Designing a nanobody against a Cellvibrionales thiamine-binding protein domain

The surface this nanobody covers runs from a strand through a loop into a helix, with aromatic side chains at its center and lysines at its edges. It belongs to a thiamine-binding protein domain-containing protein from Cellvibrionales. All structures are computed, and every statement about binding is a prediction from a modeled interface, not a measurement.

Target sequence: MQVTIDVSMYPFDKEFKAPIKKFISKINLHKDLEIETFPTSTVVQGDYWEAMEAIKDTISLCNDPPEKAVYVLKVIPDYEAM

Starting nanobody: QVQLQESGGGLVQPGGSLRLSCAASGRTFSDSIMSWFRQAPGKEREFVATALGLIPASFYADSVQGRFTVSRDNAKNTVYLQMNSLKPEDTAVYYCAIKQHDEYEGLQMYWGQGTQVTVSS

Backbone model:
Amino acid sequence: MQVTIDVSMYPFDKEFKAPIKKFISKINLHKDLEIETFPTSTVVQGDYWEAMEAIKDTISLCNDPPEKAVYVLKVIPDYEAM
Amino acid sequence: QVQLQESGGGLVQPGGSLRLSCAASGRTFSDSIMSWFRQAPGKEREFVATALGLIPASFYADSVQGRFTVSRDNAKNTVYLQMNSLKPEDTAVYYCAIKQHDEYEGLQMYWGQGTQVTVSS
């Protein structure tokens, strides 16, 4: 199943830009997906399982060391935005 | 484009309570997060609490967990901080903040001017 996922990250710290840049850098290591970052979010497109696994792994990596944040995902099944 | 105004600070005895309010004016978004920070003299501004806009979820610094409650009224664009069981170490200027996306600049953080809370016998 193809999927498009829109991901927005809201770090709680007053120093919030570096955690966002780390997320963007790490999610972009997933070359089997189409990934594009916009001012408001990062869009991840590809196979459903691979896209969800990439997001799961990237969130886990960004939380080491722990970084309090909220991630908002909008998941669109059977859709190609890009 | 958004402005924040805190109110409700003051002088209170140890063990007492205060309720802070922060009204947002200008353009706000339902997916924004609104937070309270505080800064004691000689210390860096530290995170206290966050309220989500889209769901009624809240998060706290360990030092205030169980004593403070953050809440948000989206209709009034207002966030509240109920502070109970106040201790002298809670003495600080309390700042309201909002994080929301700018269409072109991405996630931005806007601060209020702060309200003084003093806990003293």
């Amino acid at each position: 199943m193809q999927v498009t996922i829109d991901v927005s990250m809201y770090p709680f710290d007053k120093e919030f830009k570096a955690p966002i840049k780390k997320f963007i850098s790490k999610i972009n290591l997933h070359k089997d997906l189409e990934i594009e970052t916009f001012p408001t979010s990062t869009v991840v497109q590809g196979d459903y399982w691979e896209a969800m696994e990439a997001i799961k792994d990237t969130i886990s990596l960004c939380n080491d060391p722990p970084e309090k944040a909220v991630y908002v995902l909008k998941v669109i099944p059977d859709y190609e935005a890009m | 484009q958004v402005q924040l105004q805190e109110s409700g600070g003051g002088l209170v005895q140890p063990g007492g309570s205060l309720r802070l309010s922060c009204a947002a004016s200008g353009r706000t978004f339902s997916d924004s997060i609104m937070s309270w920070f505080r800064q004691a003299p000689g210390k860096e501004r530290e995170f206290v609490a966050t309220a989500l806009g889209l769901i009624p979820a809240s998060f706290y610094a360990d030092s205030v967990q169980g004593r403070f409650t953050v809440s948000r009224d989206n209709a009034k664009n207002t966030v509240y901080l109920q502070m109970n069981s106040l201790k002298p170490e809670d003495t600080a200027v309390y700042y309201c903040a909002i994080k929301q996306h700018d269409e072109y600049e991405g996630l931005q953080m806007y601060w209020g001017q702060g309200t003084q809370v003093t806990v003293s016998s």

Numbering is sequential along each chain, not by an antibody scheme. Initially, the binder's CDR1 and CDR2 loops meet target Tyr10, Phe12 and Val70, CDR3 reaches Phe16, Ile20 and Thr40, and the framework surrounds Lys14. Each round swaps binder residues in the incumbent, the best design so far.

What happens in round 1, with the CDR3 swaps lysine 99 to serine, histidine 101 to tyrosine and leucine 107 to proline?

Prediction: The variant ranks far lower and has no reliable placement. Originally, binder Lys99 hydrogen-bonds to the target backbone at Pro11, Phe12 and Asp13, His101 bonds to Tyr10 and Thr40, and Leu107 lies against Tyr10, Phe16 and Ile20. Changing these anchors together may be too disruptive here.

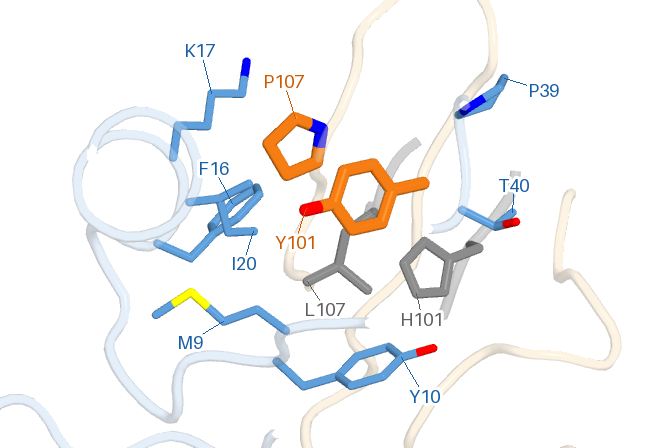
Histidine 101 to tyrosine and leucine 107 to proline near target Tyr10, Phe16 and Thr40, with old side chains gray, new ones orange and target residues blue. The close-ups each come from a single predicted structure, whose polar contacts are dashed; the discussion ignores those that don't recur across predictions.

How does round 2 fare, with aspartate 31 to asparagine and isoleucine 33 to valine in CDR1, plus tyrosine 104 to tryptophan and glycine 106 to alanine in CDR3?

Prediction: Binding is predicted to be greatly impaired, with no dependable pose. In the incumbent, Asp31 hydrogen-bonds to target Tyr10, Ile33 covers Tyr10 and Phe12, and the CDR3 pair grazes Pro39. Shorter valine might underfill the space beside those rings.

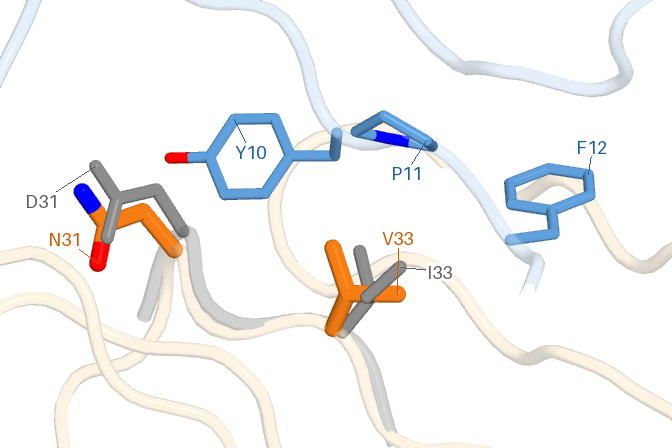
Aspartate 31 to asparagine and isoleucine 33 to valine, overlaid on the earlier pose near target Tyr10 and Phe12.

Round 3 changes histidine 101 to tyrosine and glutamine 108 to glutamate, both in CDR3. What follows?

Prediction: The pair is predicted to improve binding and becomes the incumbent. Binder Tyr101 trades histidine's hydrogen bonds for one to the backbone of target Met9, and rests against Met9, Tyr10 and Thr40. The longer ring plausibly fills this site better. Residue 108 still skims Phe16 but no longer Lys17. Neither swap is tested alone.

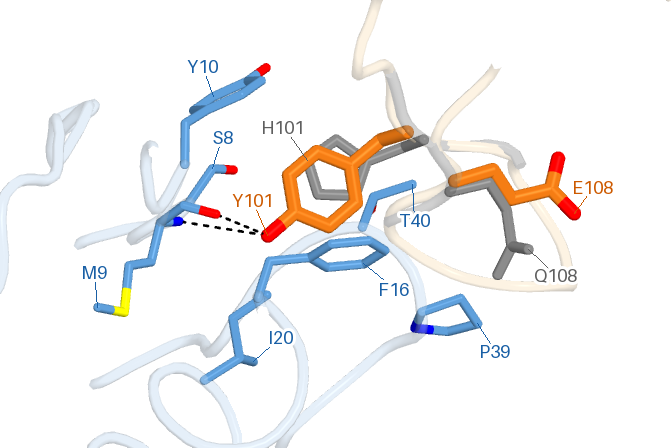
Histidine 101 to tyrosine and glutamine 108 to glutamate near target Met9, Tyr10 and Phe16.

What comes of isoleucine 33 to phenylalanine in CDR1 and leucine 107 to glycine in CDR3, in round 4?

Prediction: This design ranks much lower, and its position is uncertain. Glycine removes the side chain covering target Tyr10, Phe16 and Ile20, while phenylalanine may crowd the space between Tyr10 and Phe12.

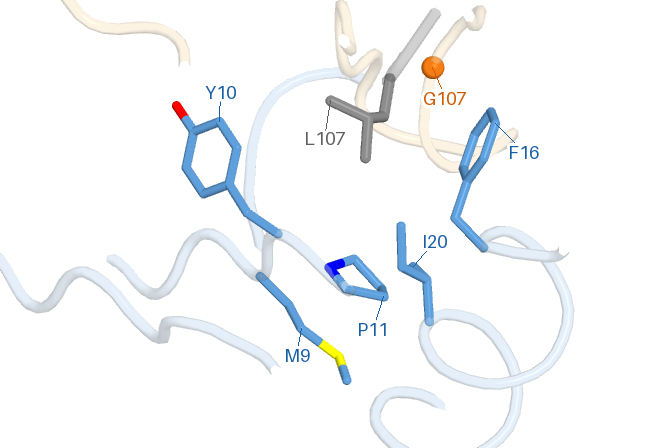
Leucine 107 to glycine, overlaid on the earlier pose near target Tyr10, Phe16 and Ile20.

Round 5 combines isoleucine 33 to leucine in CDR1 with lysine 99 to serine, aspartate 102 to glutamate and leucine 107 to proline in CDR3. Where does it rank?

Prediction: It ranks higher, and all four swaps carry forward. Binder Leu33 keeps target Tyr10 and Phe12, and Glu102 stays peripheral at Pro39 and Thr40. Ser99 gives up lysine's hydrogen bonds but retains Phe16. Pro107 leaves Tyr10 and lies along the helix at Phe16, Lys17 and Ile20.

Elsewhere, binder Tyr101 reaches target Ile20 and Glu108 forms a salt bridge with Lys17, while Asp31 loses its backbone bond to Tyr10 and Arg45 leaves Lys14. Smaller side chains and proline's rigidity may let CDR3 settle against the helix. This design contains every swap from round 1, so their effect evidently depends on the surrounding sequence.

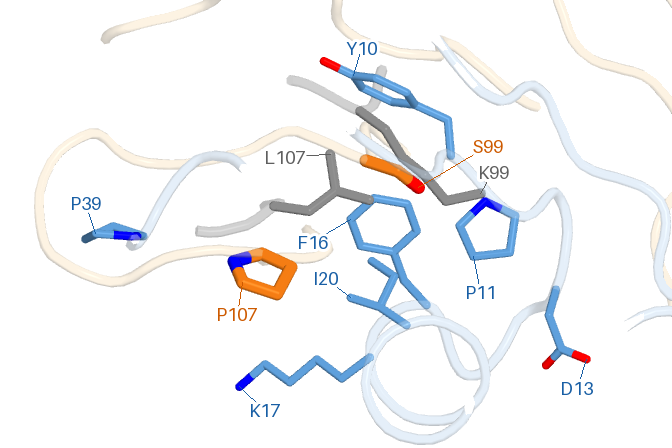
Leucine 107 to proline and lysine 99 to serine near target Phe16, Lys17 and Ile20.

In round 6, what do tyrosine 101 to asparagine and glycine 106 to alanine do in CDR3?

Prediction: They are predicted to impair binding severely, leaving no trustworthy pose. Asparagine can hydrogen-bond but probably cannot span target Met9, Tyr10, Ile20 and Thr40 as tyrosine does. Alanine, near Pro39, may restrict a bend that glycine allows.

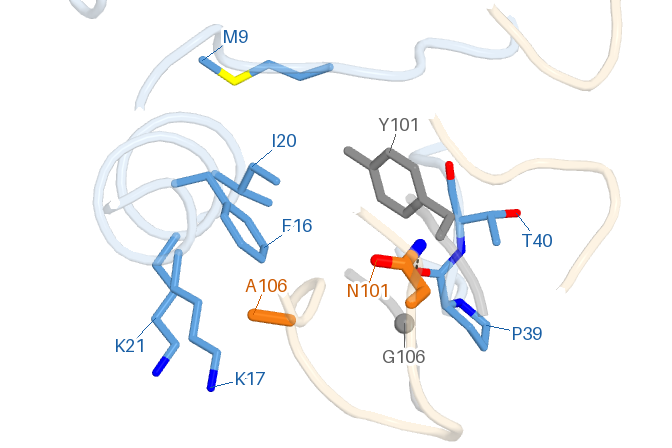
Tyrosine 101 to asparagine and glycine 106 to alanine near target Met9, Ile20 and Pro39.

And round 7, with tyrosine 101 to glycine and glutamate 108 to tryptophan in CDR3?

Prediction: The ranking falls sharply, and the model cannot settle on a placement. The binder loses both the ring beside target Met9 and the charge that pairs with Lys17. Either loss could matter.

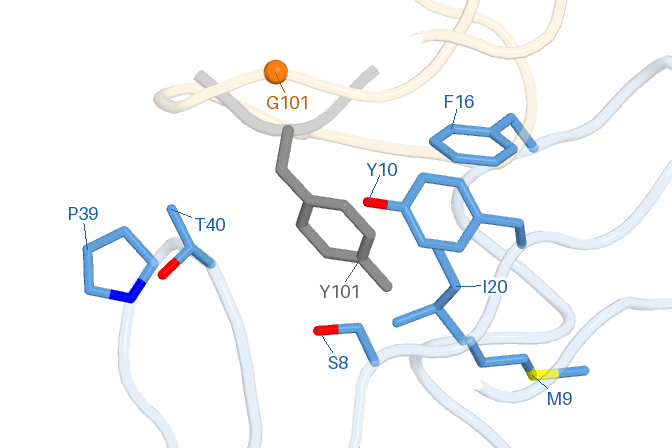
Tyrosine 101 to glycine, overlaid on the earlier pose near target Met9, Tyr10 and Thr40.

What is expected in round 8 from threonine 50 to lysine in CDR2, with serine 99 to tyrosine and methionine 109 to glutamine in CDR3?

Prediction: The variant ranks far below the incumbent, without a credible pose. Lysine brings charge to a contact with target Phe12, tyrosine adds bulk beside Phe16, and glutamine makes the contact with Lys14 and Phe16 more polar. Each could disturb the nonpolar fit.

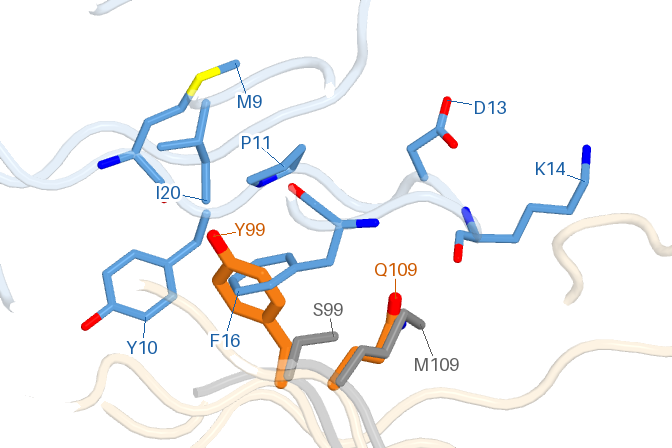
Serine 99 to tyrosine and methionine 109 to glutamine, overlaid on the earlier pose near target Lys14 and Phe16.

Round 9 brings threonine 28 to isoleucine in CDR1, with leucine 52 to tyrosine and serine 58 to threonine in CDR2. How does it compare?

Prediction: The set is predicted to improve binding, making this the incumbent. Binder positions 28 and 58 have no lasting target contact before or after. Leu52 sits against target Val70, whereas Tyr52 only brushes Val70 and Val72. Binder Asp31 regains its backbone bond to Tyr10, but the contacts do not clearly explain the gain.

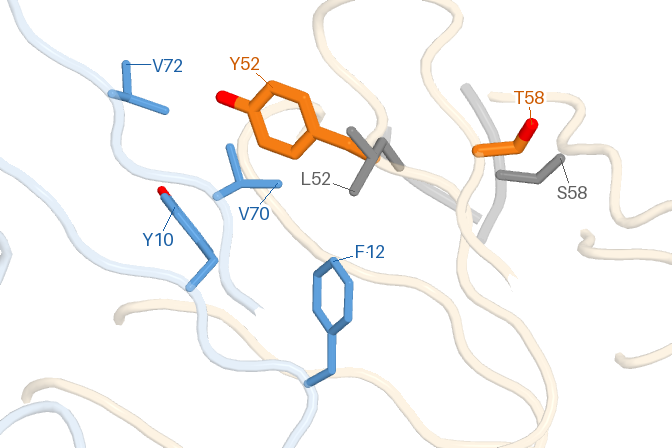
Leucine 52 to tyrosine and serine 58 to threonine near target Val70 and Val72.

How does CDR3 respond in round 10 to serine 99 to tyrosine, tyrosine 101 to tryptophan and proline 107 to glutamine?

Prediction: The design ranks much lower and cannot be placed reliably. Larger rings may crowd target Phe16 and Met9, and glutamine replaces proline's rigid, nonpolar contact with Phe16 and Ile20.

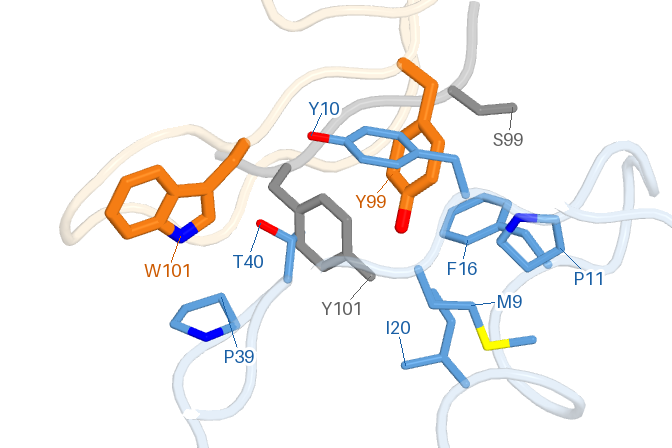
Tyrosine 101 to tryptophan and serine 99 to tyrosine near target Met9, Tyr10 and Phe16.

What about round 11, with tyrosine 52 to tryptophan in CDR2, plus glutamine 100 to asparagine and glutamate 102 to aspartate in CDR3?

Prediction: These swaps are predicted to impair binding greatly. Binder Trp52 makes fuller contact, against target Tyr10, Val70 and Val72, while residues 100 and 102 remain marginal near Phe16 and Pro39, respectively. However, binder Glu108 loses its salt bridge to Lys17, which may outweigh the added packing.

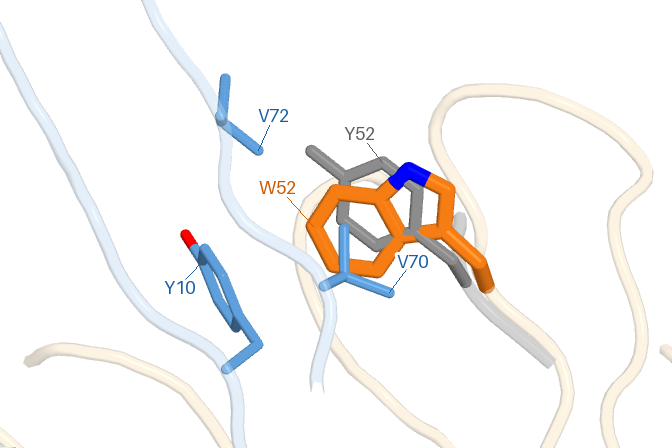
Tyrosine 52 to tryptophan near target Tyr10, Val70 and Val72.

Where does round 12 land, with phenylalanine 59 to leucine in CDR2, and tyrosine 101 to valine and proline 107 to glycine in CDR3?

Prediction: It ranks far lower, with its pose unresolved. Every swap shrinks a contacting side chain, probably leaving gaps at target Phe12 and Val70, at Met9, and along the helix.

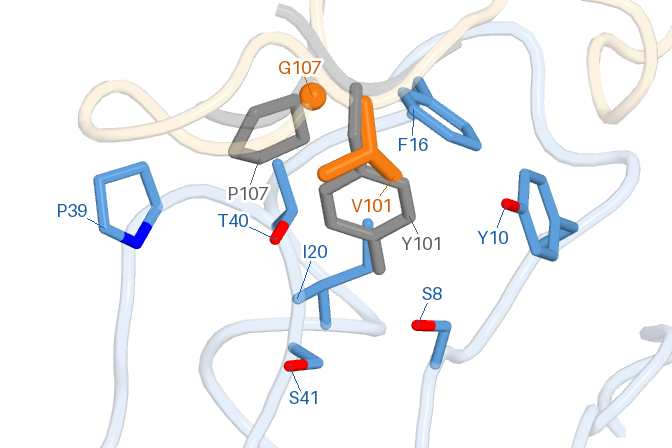
Tyrosine 101 to valine and proline 107 to glycine, overlaid on the earlier pose near target Tyr10, Phe16 and Ile20.

Round 13 makes aspartate 31 to isoleucine in CDR1, tyrosine 52 to leucine in CDR2 and serine 99 to glycine in CDR3. What results?

Prediction: The variant ranks lower. Binder Ile31 trades the backbone bond to target Tyr10 for nonpolar contact with Tyr10 and Val72. Leu52 returns to Val70, which binder Phe59 now leaves, and Gly99 only grazes Tyr10 and Phe16. The new packing apparently does not repay the losses.

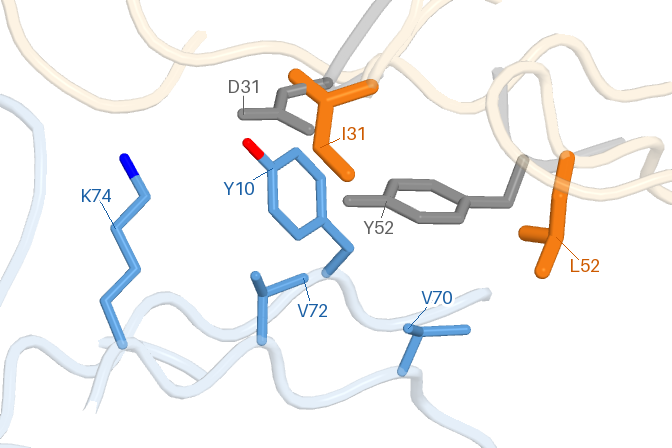
Aspartate 31 to isoleucine and tyrosine 52 to leucine near target Tyr10, Val70 and Val72.

What does round 14 yield, with aspartate 31 to serine and leucine 33 to glycine in CDR1, tyrosine 52 to glutamate in CDR2, and glycine 106 to isoleucine in CDR3?

Prediction: Binding is predicted to be heavily impaired, and no convincing pose emerges. Losing Leu33 likely uncovers target Tyr10 and Phe12, next to the contact made by binder Asp31. Glutamate puts charge near Val70 and Val72, and isoleucine may strain the loop near Pro39.

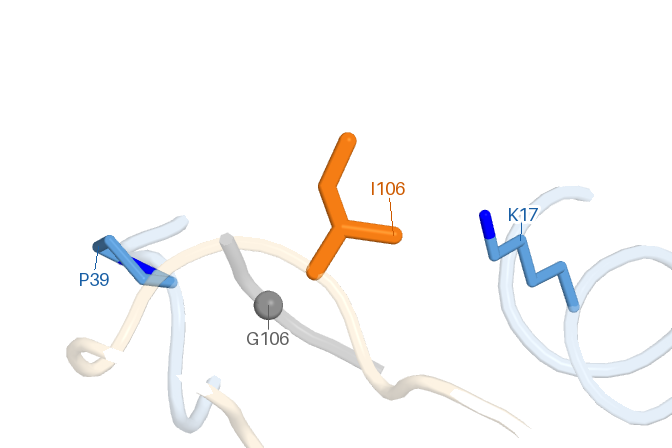
Glycine 106 to isoleucine, overlaid on the earlier pose near target Lys17 and Pro39.

In round 15, what follows from aspartate 31 to glutamine in CDR1, phenylalanine 59 to isoleucine in CDR2, and tyrosine 104 to arginine and proline 107 to alanine in CDR3?

Prediction: The design drops far down the ranking, its placement doubtful. Isoleucine may cover target Phe12 and Val70 less well, and alanine offers Phe16 and Ile20 less surface. The effects of glutamine near Tyr10 and arginine near Pro39 cannot be separated from these.

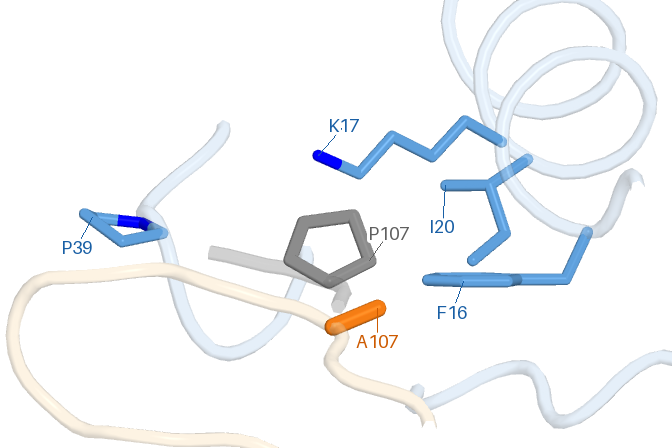
Proline 107 to alanine near target Phe16 and Ile20.

How do tyrosine 52 to serine in CDR2, with serine 99 to methionine and tyrosine 101 to threonine in CDR3, perform in round 16?

Prediction: They rank much lower, with no well-defined pose. Threonine is probably too short to reach the backbone of target Met9. Methionine adds bulk at Phe16, and serine likely forfeits the light contact with Val70 and Val72.

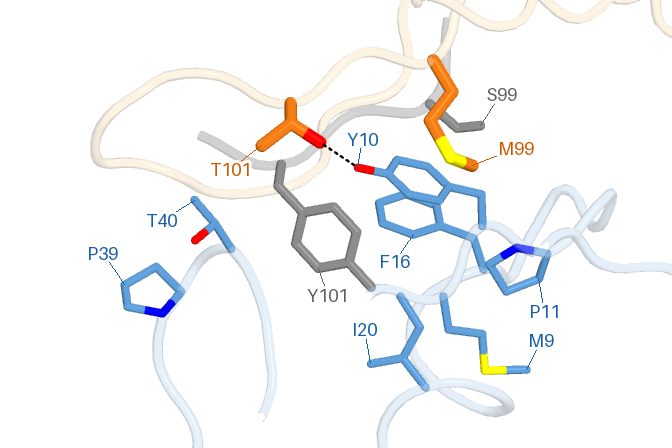
Tyrosine 101 to threonine and serine 99 to methionine near target Met9, Tyr10 and Phe16.

Round 17 alters CDR3 with serine 99 to methionine, tyrosine 101 to histidine, proline 107 to leucine and glutamate 108 to glutamine. What is the effect?

Prediction: The combination is predicted to impair binding greatly. Binder Met99 spreads from target Phe16 onto Tyr10 and Pro11, and Leu107 adds Tyr10. His101 bonds to Tyr10 but loses Met9 and Ile20, while neutral Gln108 loses the Lys17 salt bridge. In the framework, Arg45 regains Lys14 and Phe37 leaves Asp13. Extra contact around Tyr10 seems a poor exchange for those CDR3 losses.

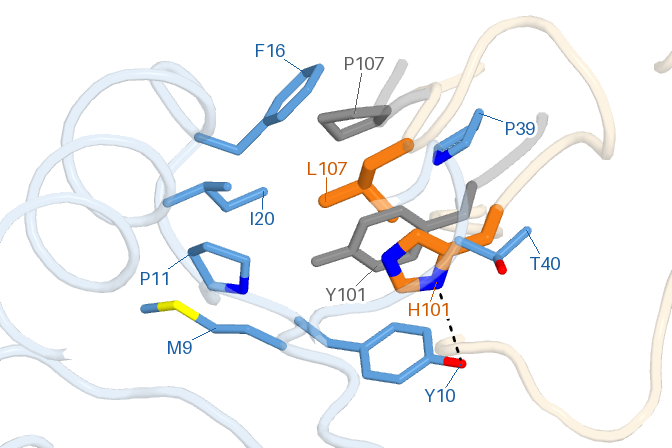
Tyrosine 101 to histidine and proline 107 to leucine near target Met9, Tyr10 and Ile20.

What happens in round 18, with threonine 50 to tryptophan and phenylalanine 59 to tyrosine in CDR2, plus glutamate 102 to leucine in CDR3?

Prediction: It ranks far lower and lacks a dependable pose. Both CDR2 positions adjoin target Phe12, where tryptophan's bulk or tyrosine's hydroxyl may not fit. Glu102 only skims Pro39 and Thr40, so its contacts explain little.

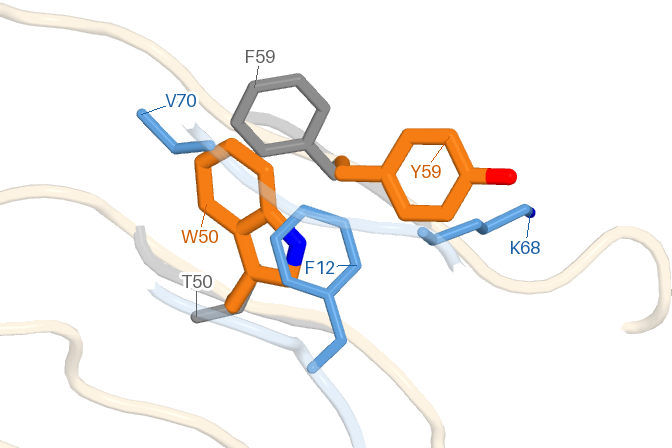
Phenylalanine 59 to tyrosine and threonine 50 to tryptophan, overlaid on the earlier pose near target Phe12 and Val70.

The best design is the incumbent from round 9, which carries the swaps of rounds 3, 5 and 9. It ranks far above the start, and its predicted interface is moderately confident.

Final nanobody: QVQLQESGGGLVQPGGSLRLSCAASGRIFSDSLMSWFRQAPGKEREFVATAYGLIPATFYADSVQGRFTVSRDNAKNTVYLQMNSLKPEDTAVYYCAISQYEEYEGPEMYWGQGTQVTVSS

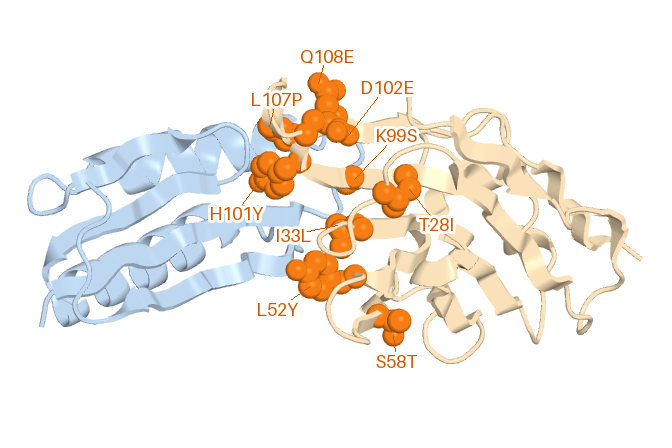
The whole final complex, with the target pale blue, the binder pale orange and side chains that differ from the start as orange spheres.

The predictions favor close nonpolar cover of the target's aromatic residues: binder Leu33 against Tyr10 and Phe12, with Phe47, Thr50 and Phe59 also around Phe12. In CDR3 they favor tyrosine at 101, bonding to the Met9 backbone and reaching Ile20, with small Ser99, rigid Pro107 and Met109 around Phe16. At the edges, binder Glu44 and Glu108 pair with target Lys14 and Lys17, Asp31 and Tyr60 make backbone hydrogen bonds with Tyr10 and Lys68, and framework Phe37 and Trp111 flank Lys14.

The predictions disfavor combinations that replace binder Tyr101 or Phe59, put glycine at 33 or 107, enlarge Thr50, Ser99 or Gly106, or break the Lys17 salt bridge. Because swaps always come in groups, these are preferences for residues working together, and more contact alone does not ensure a higher rank.